The target was the Bacillus DNA replication protein DnaB.

Target sequence: MNIQEEMLIKQLEEITPKQLLKEISGGAEVTIADLKIVEDIMINQKLRPGVVNVLIYYVLLRNDMMLPKSYVEKVAGHWARKKVNTVREALALAKKENRQYQEWADRKKESAKPTPVERARSIAIEQAISQGISDEELGKFVRTLFEGNQ

Starting minibinder: VSLADLSPEELAQLFWRIFLANLRLIRQLRRQAYEAERRGDPEAAERFRFYAYERERFADKVLAMVSDD

In silico complex, binder last:
Amino acid sequence: MNIQEEMLIKQLEEITPKQLLKEISGGAEVTIADLKIVEDIMINQKLRPGVVNVLIYYVLLRNDMMLPKSYVEKVAGHWARKKVNTVREALALAKKENRQYQEWADRKKESAKPTPVERARSIAIEQAISQGISDEELGKFVRTLFEGNQ
Amino acid sequence: VSLADLSPEELAQLFWRIFLANLRLIRQLRRQAYEAERRGDPEAAERFRFYAYERERFADKVLAMVSDD
């Protein structure tokens, strides 16, 4: 066990699902529809907020950063039937199920080749993360690299 | 600030912030890919999707580091 893992678990236990979604959206308002989906699975499946945070993370990574209602409800029901009660249990289940998905996704991406610019951007992002820059600085750095309008 | 200057607890807090920032980045990259498709630039859209995939691979490595009970 390492302190990074313990911090991840602690933070996922403490943050609310609403605040997690807000952080992922860069502070933008969370839609009423997304909030309702999240609230419904906590009530209907009796999932603790920390477990729901892990579920949000898991679903977003598989759905282009979206929360499709039927898919969210399917995963929530599955995790409830497996009696997932803690963040640690949720992360372990997500890790197991994500490994299978990742093997499939890697085969689908095998033919893609990045351009030199794309490689440089990837390297620059990894270097910034390894140097331990602040969250704000990382966000500014990322915006500079892509200069994309919303 | 150098990584060598951070305490173990400071490094763990930075890890959490990087975790969140990576998710924001993936969201932004997926949005940029969608906008590129809408403006008729499929080559840019593929580049943004590839970047998003790379950042999703990082997220998978974070998940892989989680120990079992």

All structures and binding effects here were computed, not measured.

## Variant 1: F48H, K61A

On binder helix 2, F48 lay against target F146, while K61 had no consistent partner. The variant gained predicted affinity and became the working design. The binder shifted: A61 now met target F146, H48 was free, and R27 hydrogen-bonded to target S25. Smaller side chains may have let the binder reseat, but it also lost contacts and brought like charges together, so the cause was unclear.

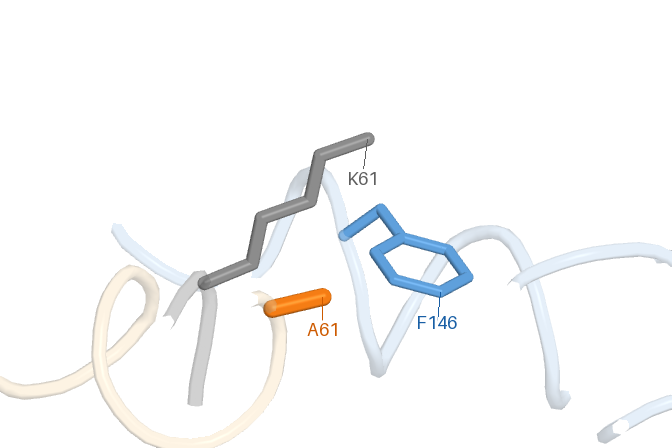
K61A beside target F146, with the old side chain gray, the new one orange and the target blue. Throughout, dashed lines are the polar contacts of just the one model drawn; the text goes by what most predictions agree on, which may be fewer bonds.

## Variant 2: P8V, S67F

P8, on helix 1, grazed target I3, and S67, in the tail, hydrogen-bonded to target E5. The pair was likely a major setback and was discarded. No reliable pose emerged. Phenylalanine cannot supply serine's hydroxyl, which may have loosened the tail, though neither substitution was isolated.

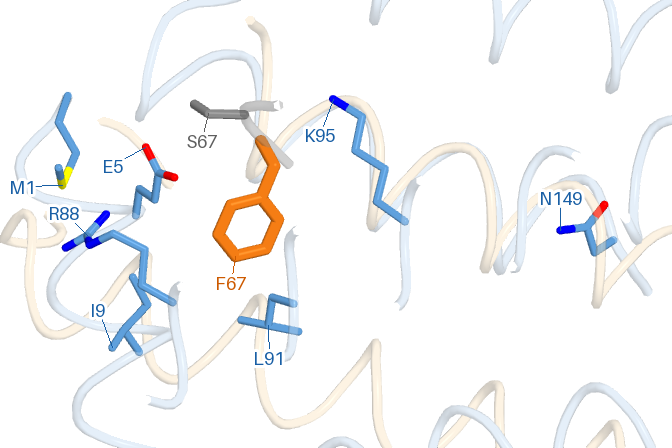
S67F near target E5, L91 and K95.

## Variant 3: E9Q, L11A, R27L, F50R

R27, on helix 1, touched target I24 and M65 and bonded to S25. Binder E9 skimmed target M7 and K10, F50 skimmed target K113, and L11 had no partner. The predicted interface was worse than that of the working design, which stayed. In a shifted pose, L27 retained only target I24, Q9 remained marginal, and A11 and R50 were free. No single substitution could be blamed.

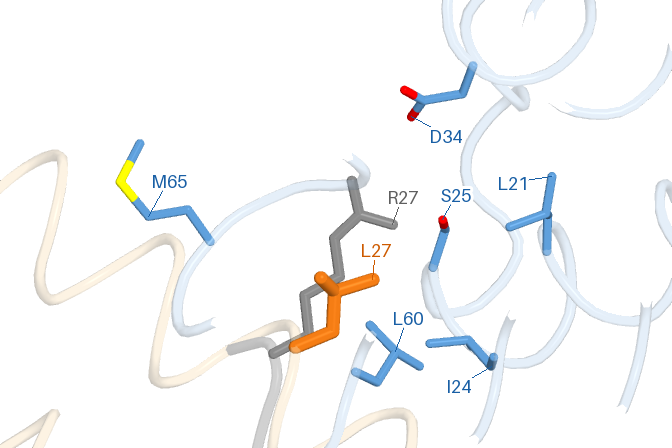
R27L with target I24, S25 and M65.

## Variant 4: Q13E

Q13, on helix 1, only brushed target Q11. Computed affinity was essentially unchanged, so glutamine stayed. E13 hydrogen-bonded to target Q11, and binder N22 to target Q127, but these bonds may merely have replaced bonds to water.

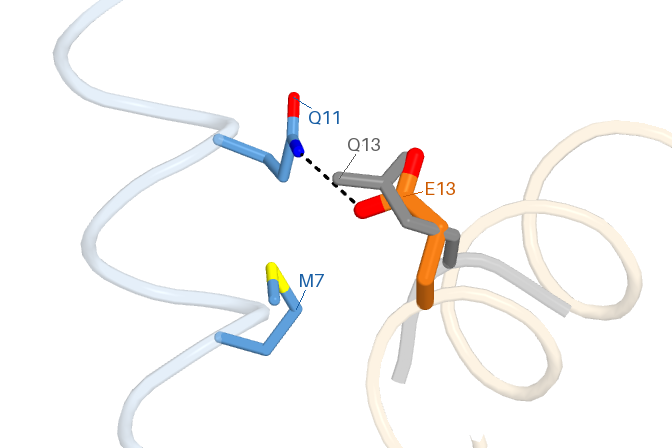
Q13E beside target M7 and Q11.

## Variant 5: E9D

Binder E9 just reached target M7 and K10. Shortening it was likely a wash and was not adopted. D9 made no lasting contact, suggesting that those glancing contacts had contributed little.

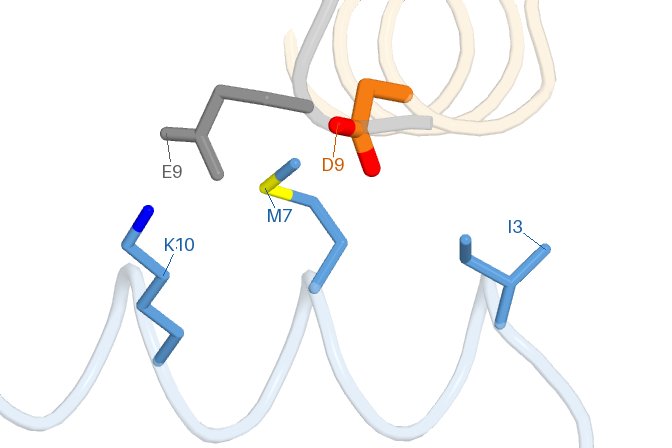
E9D near target I3, M7 and K10.

## Variant 6: F19L, F50L

F19, on helix 1, rested against target L8 and Y57, while F50, on helix 2, grazed target K113. The modelled interface was far worse, and both phenylalanines stayed. The binder could not be placed confidently. Losing the ring at 19 seemed the likelier cause, since leucine would cover that hydrophobic surface less fully.

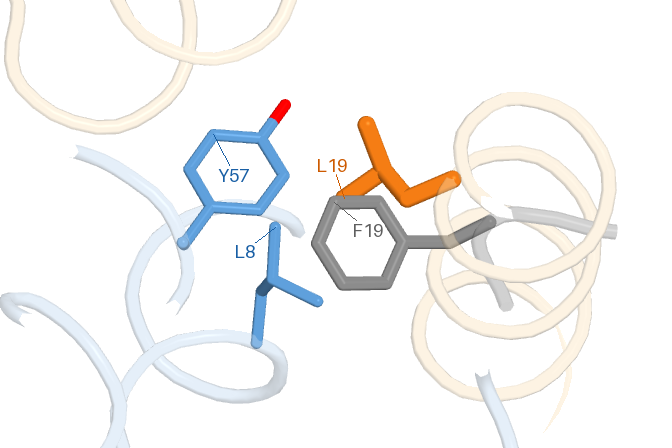
F19L with target L8 and Y57.

## Variant 7: E9P, I18T, L23K, R57H

On helix 1, E9 was peripheral, I18 contacted target A128 and F141, and L23 nestled among target I24, Y57 and M65. On helix 2, R57 touched target P116 and A120, near target R62. The variant suffered a large loss in predicted affinity and was dropped. Without a trustworthy pose, the reasons were conjectural: lysine could put charge into a hydrophobic patch, and proline could disturb the helix.

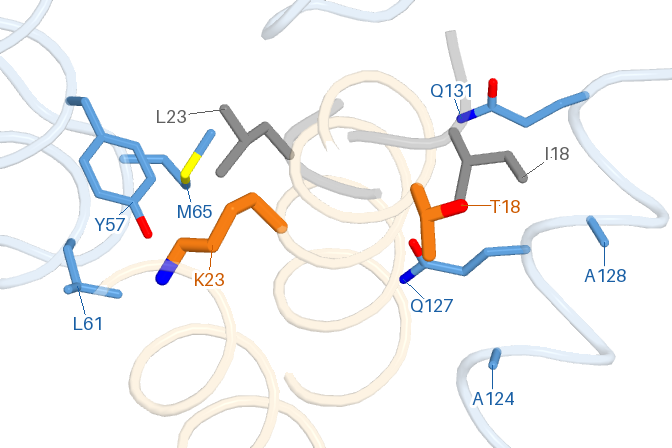
L23K and I18T with target Y57, M65 and A128.

## Variant 8: W16R, L20T

On helix 1, W16 spanned target L8, Q11, L12 and I15, and L20 leaned on target E23. These substitutions were likely a severe setback, and neither was kept. No convincing complex was found. Arginine probably could not replace the broad indole on a largely nonpolar surface, although L20T may have contributed.

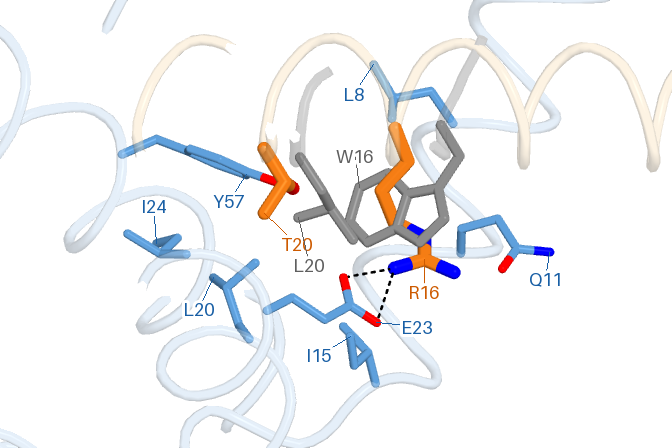
W16R and L20T with target L8, Q11, I15 and E23.

## Variant 9: I18D

Binder I18 sat against target A128 and F141. The predicted interface roughly equalled that of the working design, which was retained. The pose moved and D18 had no steady partner, suggesting that the isoleucine's packing was dispensable. Binder R57 also moved clear of target R62, perhaps offsetting any cost.

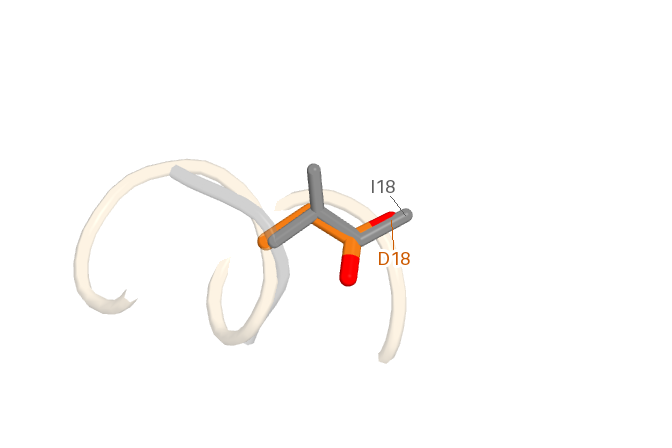
I18D, with the old binder overlaid on the new pose and no target residue near enough to draw.

## Variant 10: R27N

Binder R27 still touched target I24 and M65 and hydrogen-bonded to S25. Predicted affinity rose, and this became the working design. N27 preserved the packing without the hydrogen bond. No new contact explained the gain; perhaps a short, neutral side chain cost less to immobilize and desolvate.

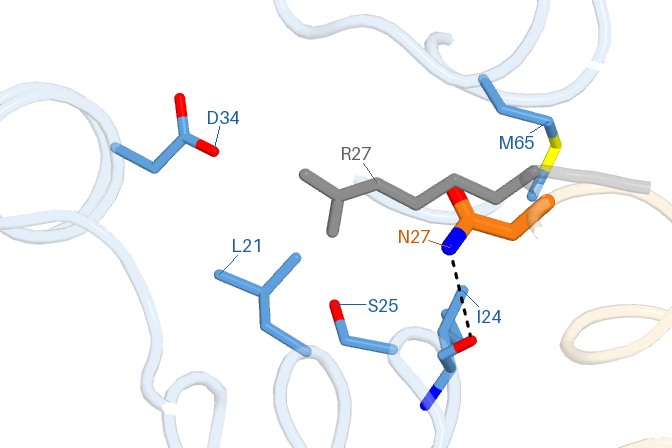
R27N beside target I24, S25 and M65.

## Variant 11: A12Y

A12, on helix 1, fitted against target I3 and M7. A12Y was likely a setback, so alanine stayed. Tyrosine kept the same partners, and some packing appeared elsewhere, but binder M65 lost target E5. The ring may have been too bulky for this close approach.

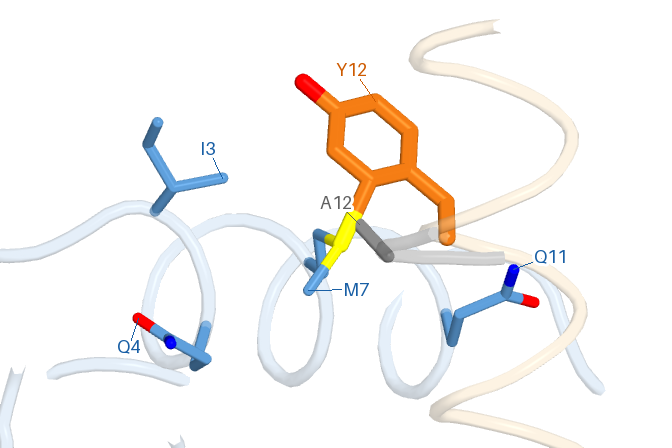
A12Y against target I3 and M7.

## Variant 12: P8I

Binder P8 made only glancing contact with target I3. The computed interface was about as good as before, and the substitution was not taken forward. I8 packed properly against target I3, and the binder shifted: R30 gained hydrogen bonds to the target backbone, while I26 and N27 left target M65. Gains and losses apparently cancelled.

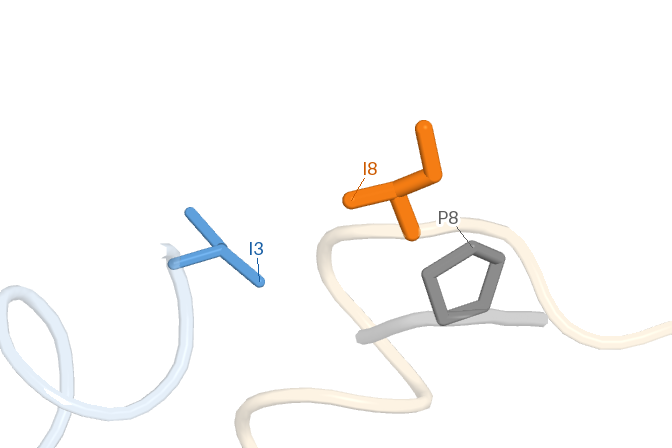
P8I beside target I3.

## Variant 13: L3I, A12Y, L14H, F19M

L3, in the opening loop, and L14, on helix 1, contacted the region around target I133. A12 met target I3 and M7, and F19 met target L8 and Y57. Predicted affinity fell sharply, and the variant was set aside. There was no dependable pose. A12Y had already been unfavorable alone, and removing the F19 ring may have compounded it.

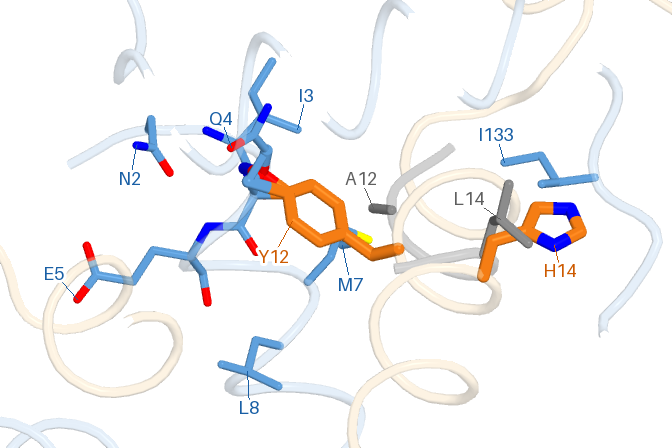
A12Y and L14H with target I3, M7 and I133.

## Variant 14: D60L

D60, on helix 2, hydrogen-bonded to target N98. D60L was likely a large setback, and aspartate remained. Leucine lay against target L61 and N98, but its side chain could not hydrogen-bond, and binder N27 and M65 each lost packing. This site seemed to need a polar partner more than added hydrophobic surface.

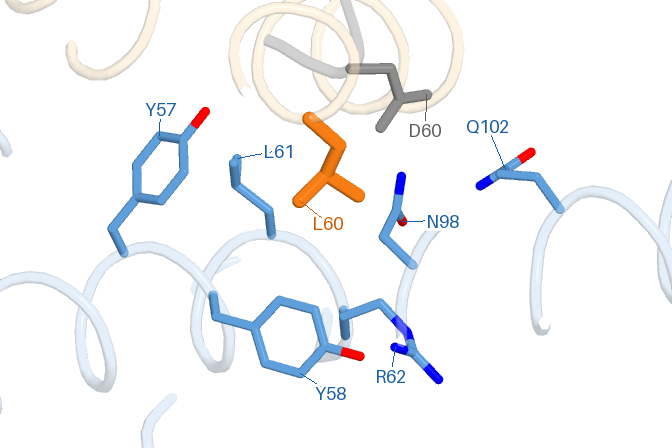
D60L among target L61, N98 and Q102.

## Variant 15: L63I

L63, on helix 2, lay across target A94, K95 and N98. The modelled interface was poorer than the working design's, so leucine stayed. I63 exchanged target N98 for Y57, the pose moved, and binder W16 lost its hydrogen bond to target Q11. Branching nearer the backbone probably altered how the helix seated.

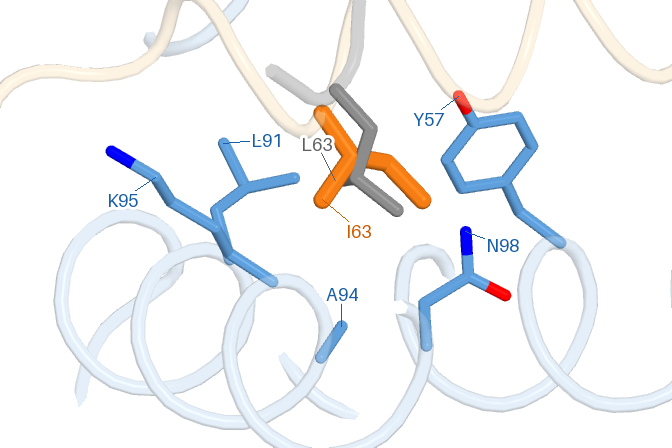
L63I with target Y57, A94, K95 and N98.

## Variant 16: A21V, I26T, R31A, Y53L

On helix 1, I26 contacted target M65, A21 brushed target Q127 and Q131, and R31 brushed target S25. Y53, on helix 2, was unengaged. The predicted loss in affinity was large, and nothing was kept. No credible pose resulted. The modest original contacts did not explain this; the β-branched newcomer at 21 might have disturbed the binder's own fold.

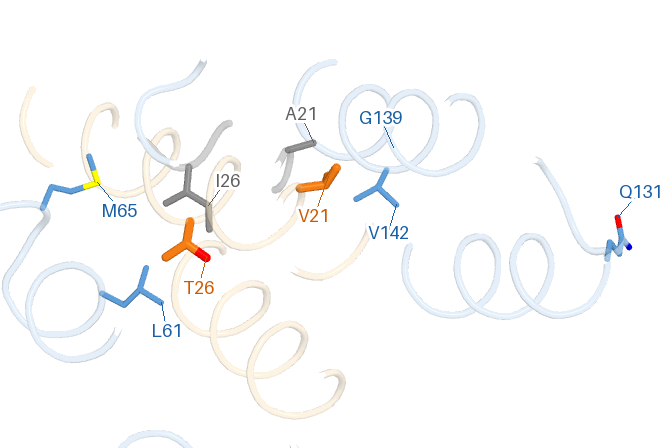
I26T and A21V with target L61, M65 and Q131.

## Variant 17: A12G, I18G, I26E, L29Y

Along helix 1, A12 touched target I3 and M7, I18 touched target A128, I26 touched target M65, and L29 was free. The combination was likely an improvement and became the working design. G12 only grazed its partners, E26 kept target M65, and G18 and Y29 made no lasting contact. Despite some lost packing, binder E9 gained a salt bridge to target K10, and L63 a backbone hydrogen bond to target Y57. These bonds may have helped, but no individual substitution could be credited.

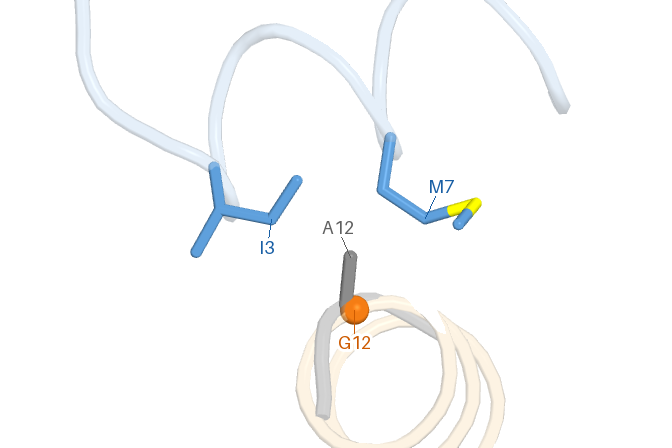
A12G near target I3 and M7, with the old binder overlaid on the new pose.

## The final design

Variant 17 was the best overall, predicted to be far better than the start. It carried A12G, I18G, I26E, R27N, L29Y, F48H and K61A.

Final sequence: VSLADLSPEELGQLFWRGFLANLRLENQYRRQAYEAERRGDPEAAERHRFYAYERERFADAVLAMVSDD

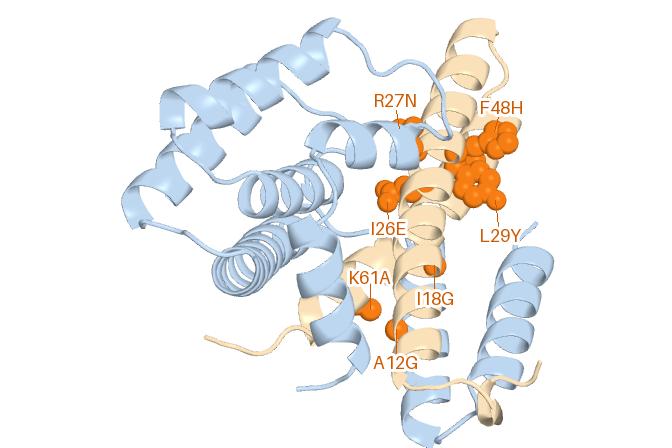
The final complex, with the target pale blue, the binder pale orange and side chains that differ from the start as orange spheres.

The predictions favored a hydrophobic face on binder helix 1: W16 over target L8, Q11, L12 and I15, F19 against target L8 and Y57, and L23 against target I24 and M65. Every variant replacing these aromatics or this leucine fared far worse, though always alongside other substitutions. Nearby, they favored a small residue at binder position 12 and asparagine over arginine at 27, with E9 and R30 forming salt bridges to target K10 and D64.

On helix 2, single substitutions supported a hydrogen-bonding aspartate at 60, facing target N98 and Q102, and leucine at 63. The tail added polar links, from S67 to target E5 and from D68 to target K95. Early packing around target A128 to F146 was absent from the final interface.

The predictions argued against bulk at binder position 12, a hydrophobe at 60 and β-branching at 63, and more tentatively against charge at 16 or 23 and an aromatic at 67. Extra contacts alone did not reliably improve predicted binding.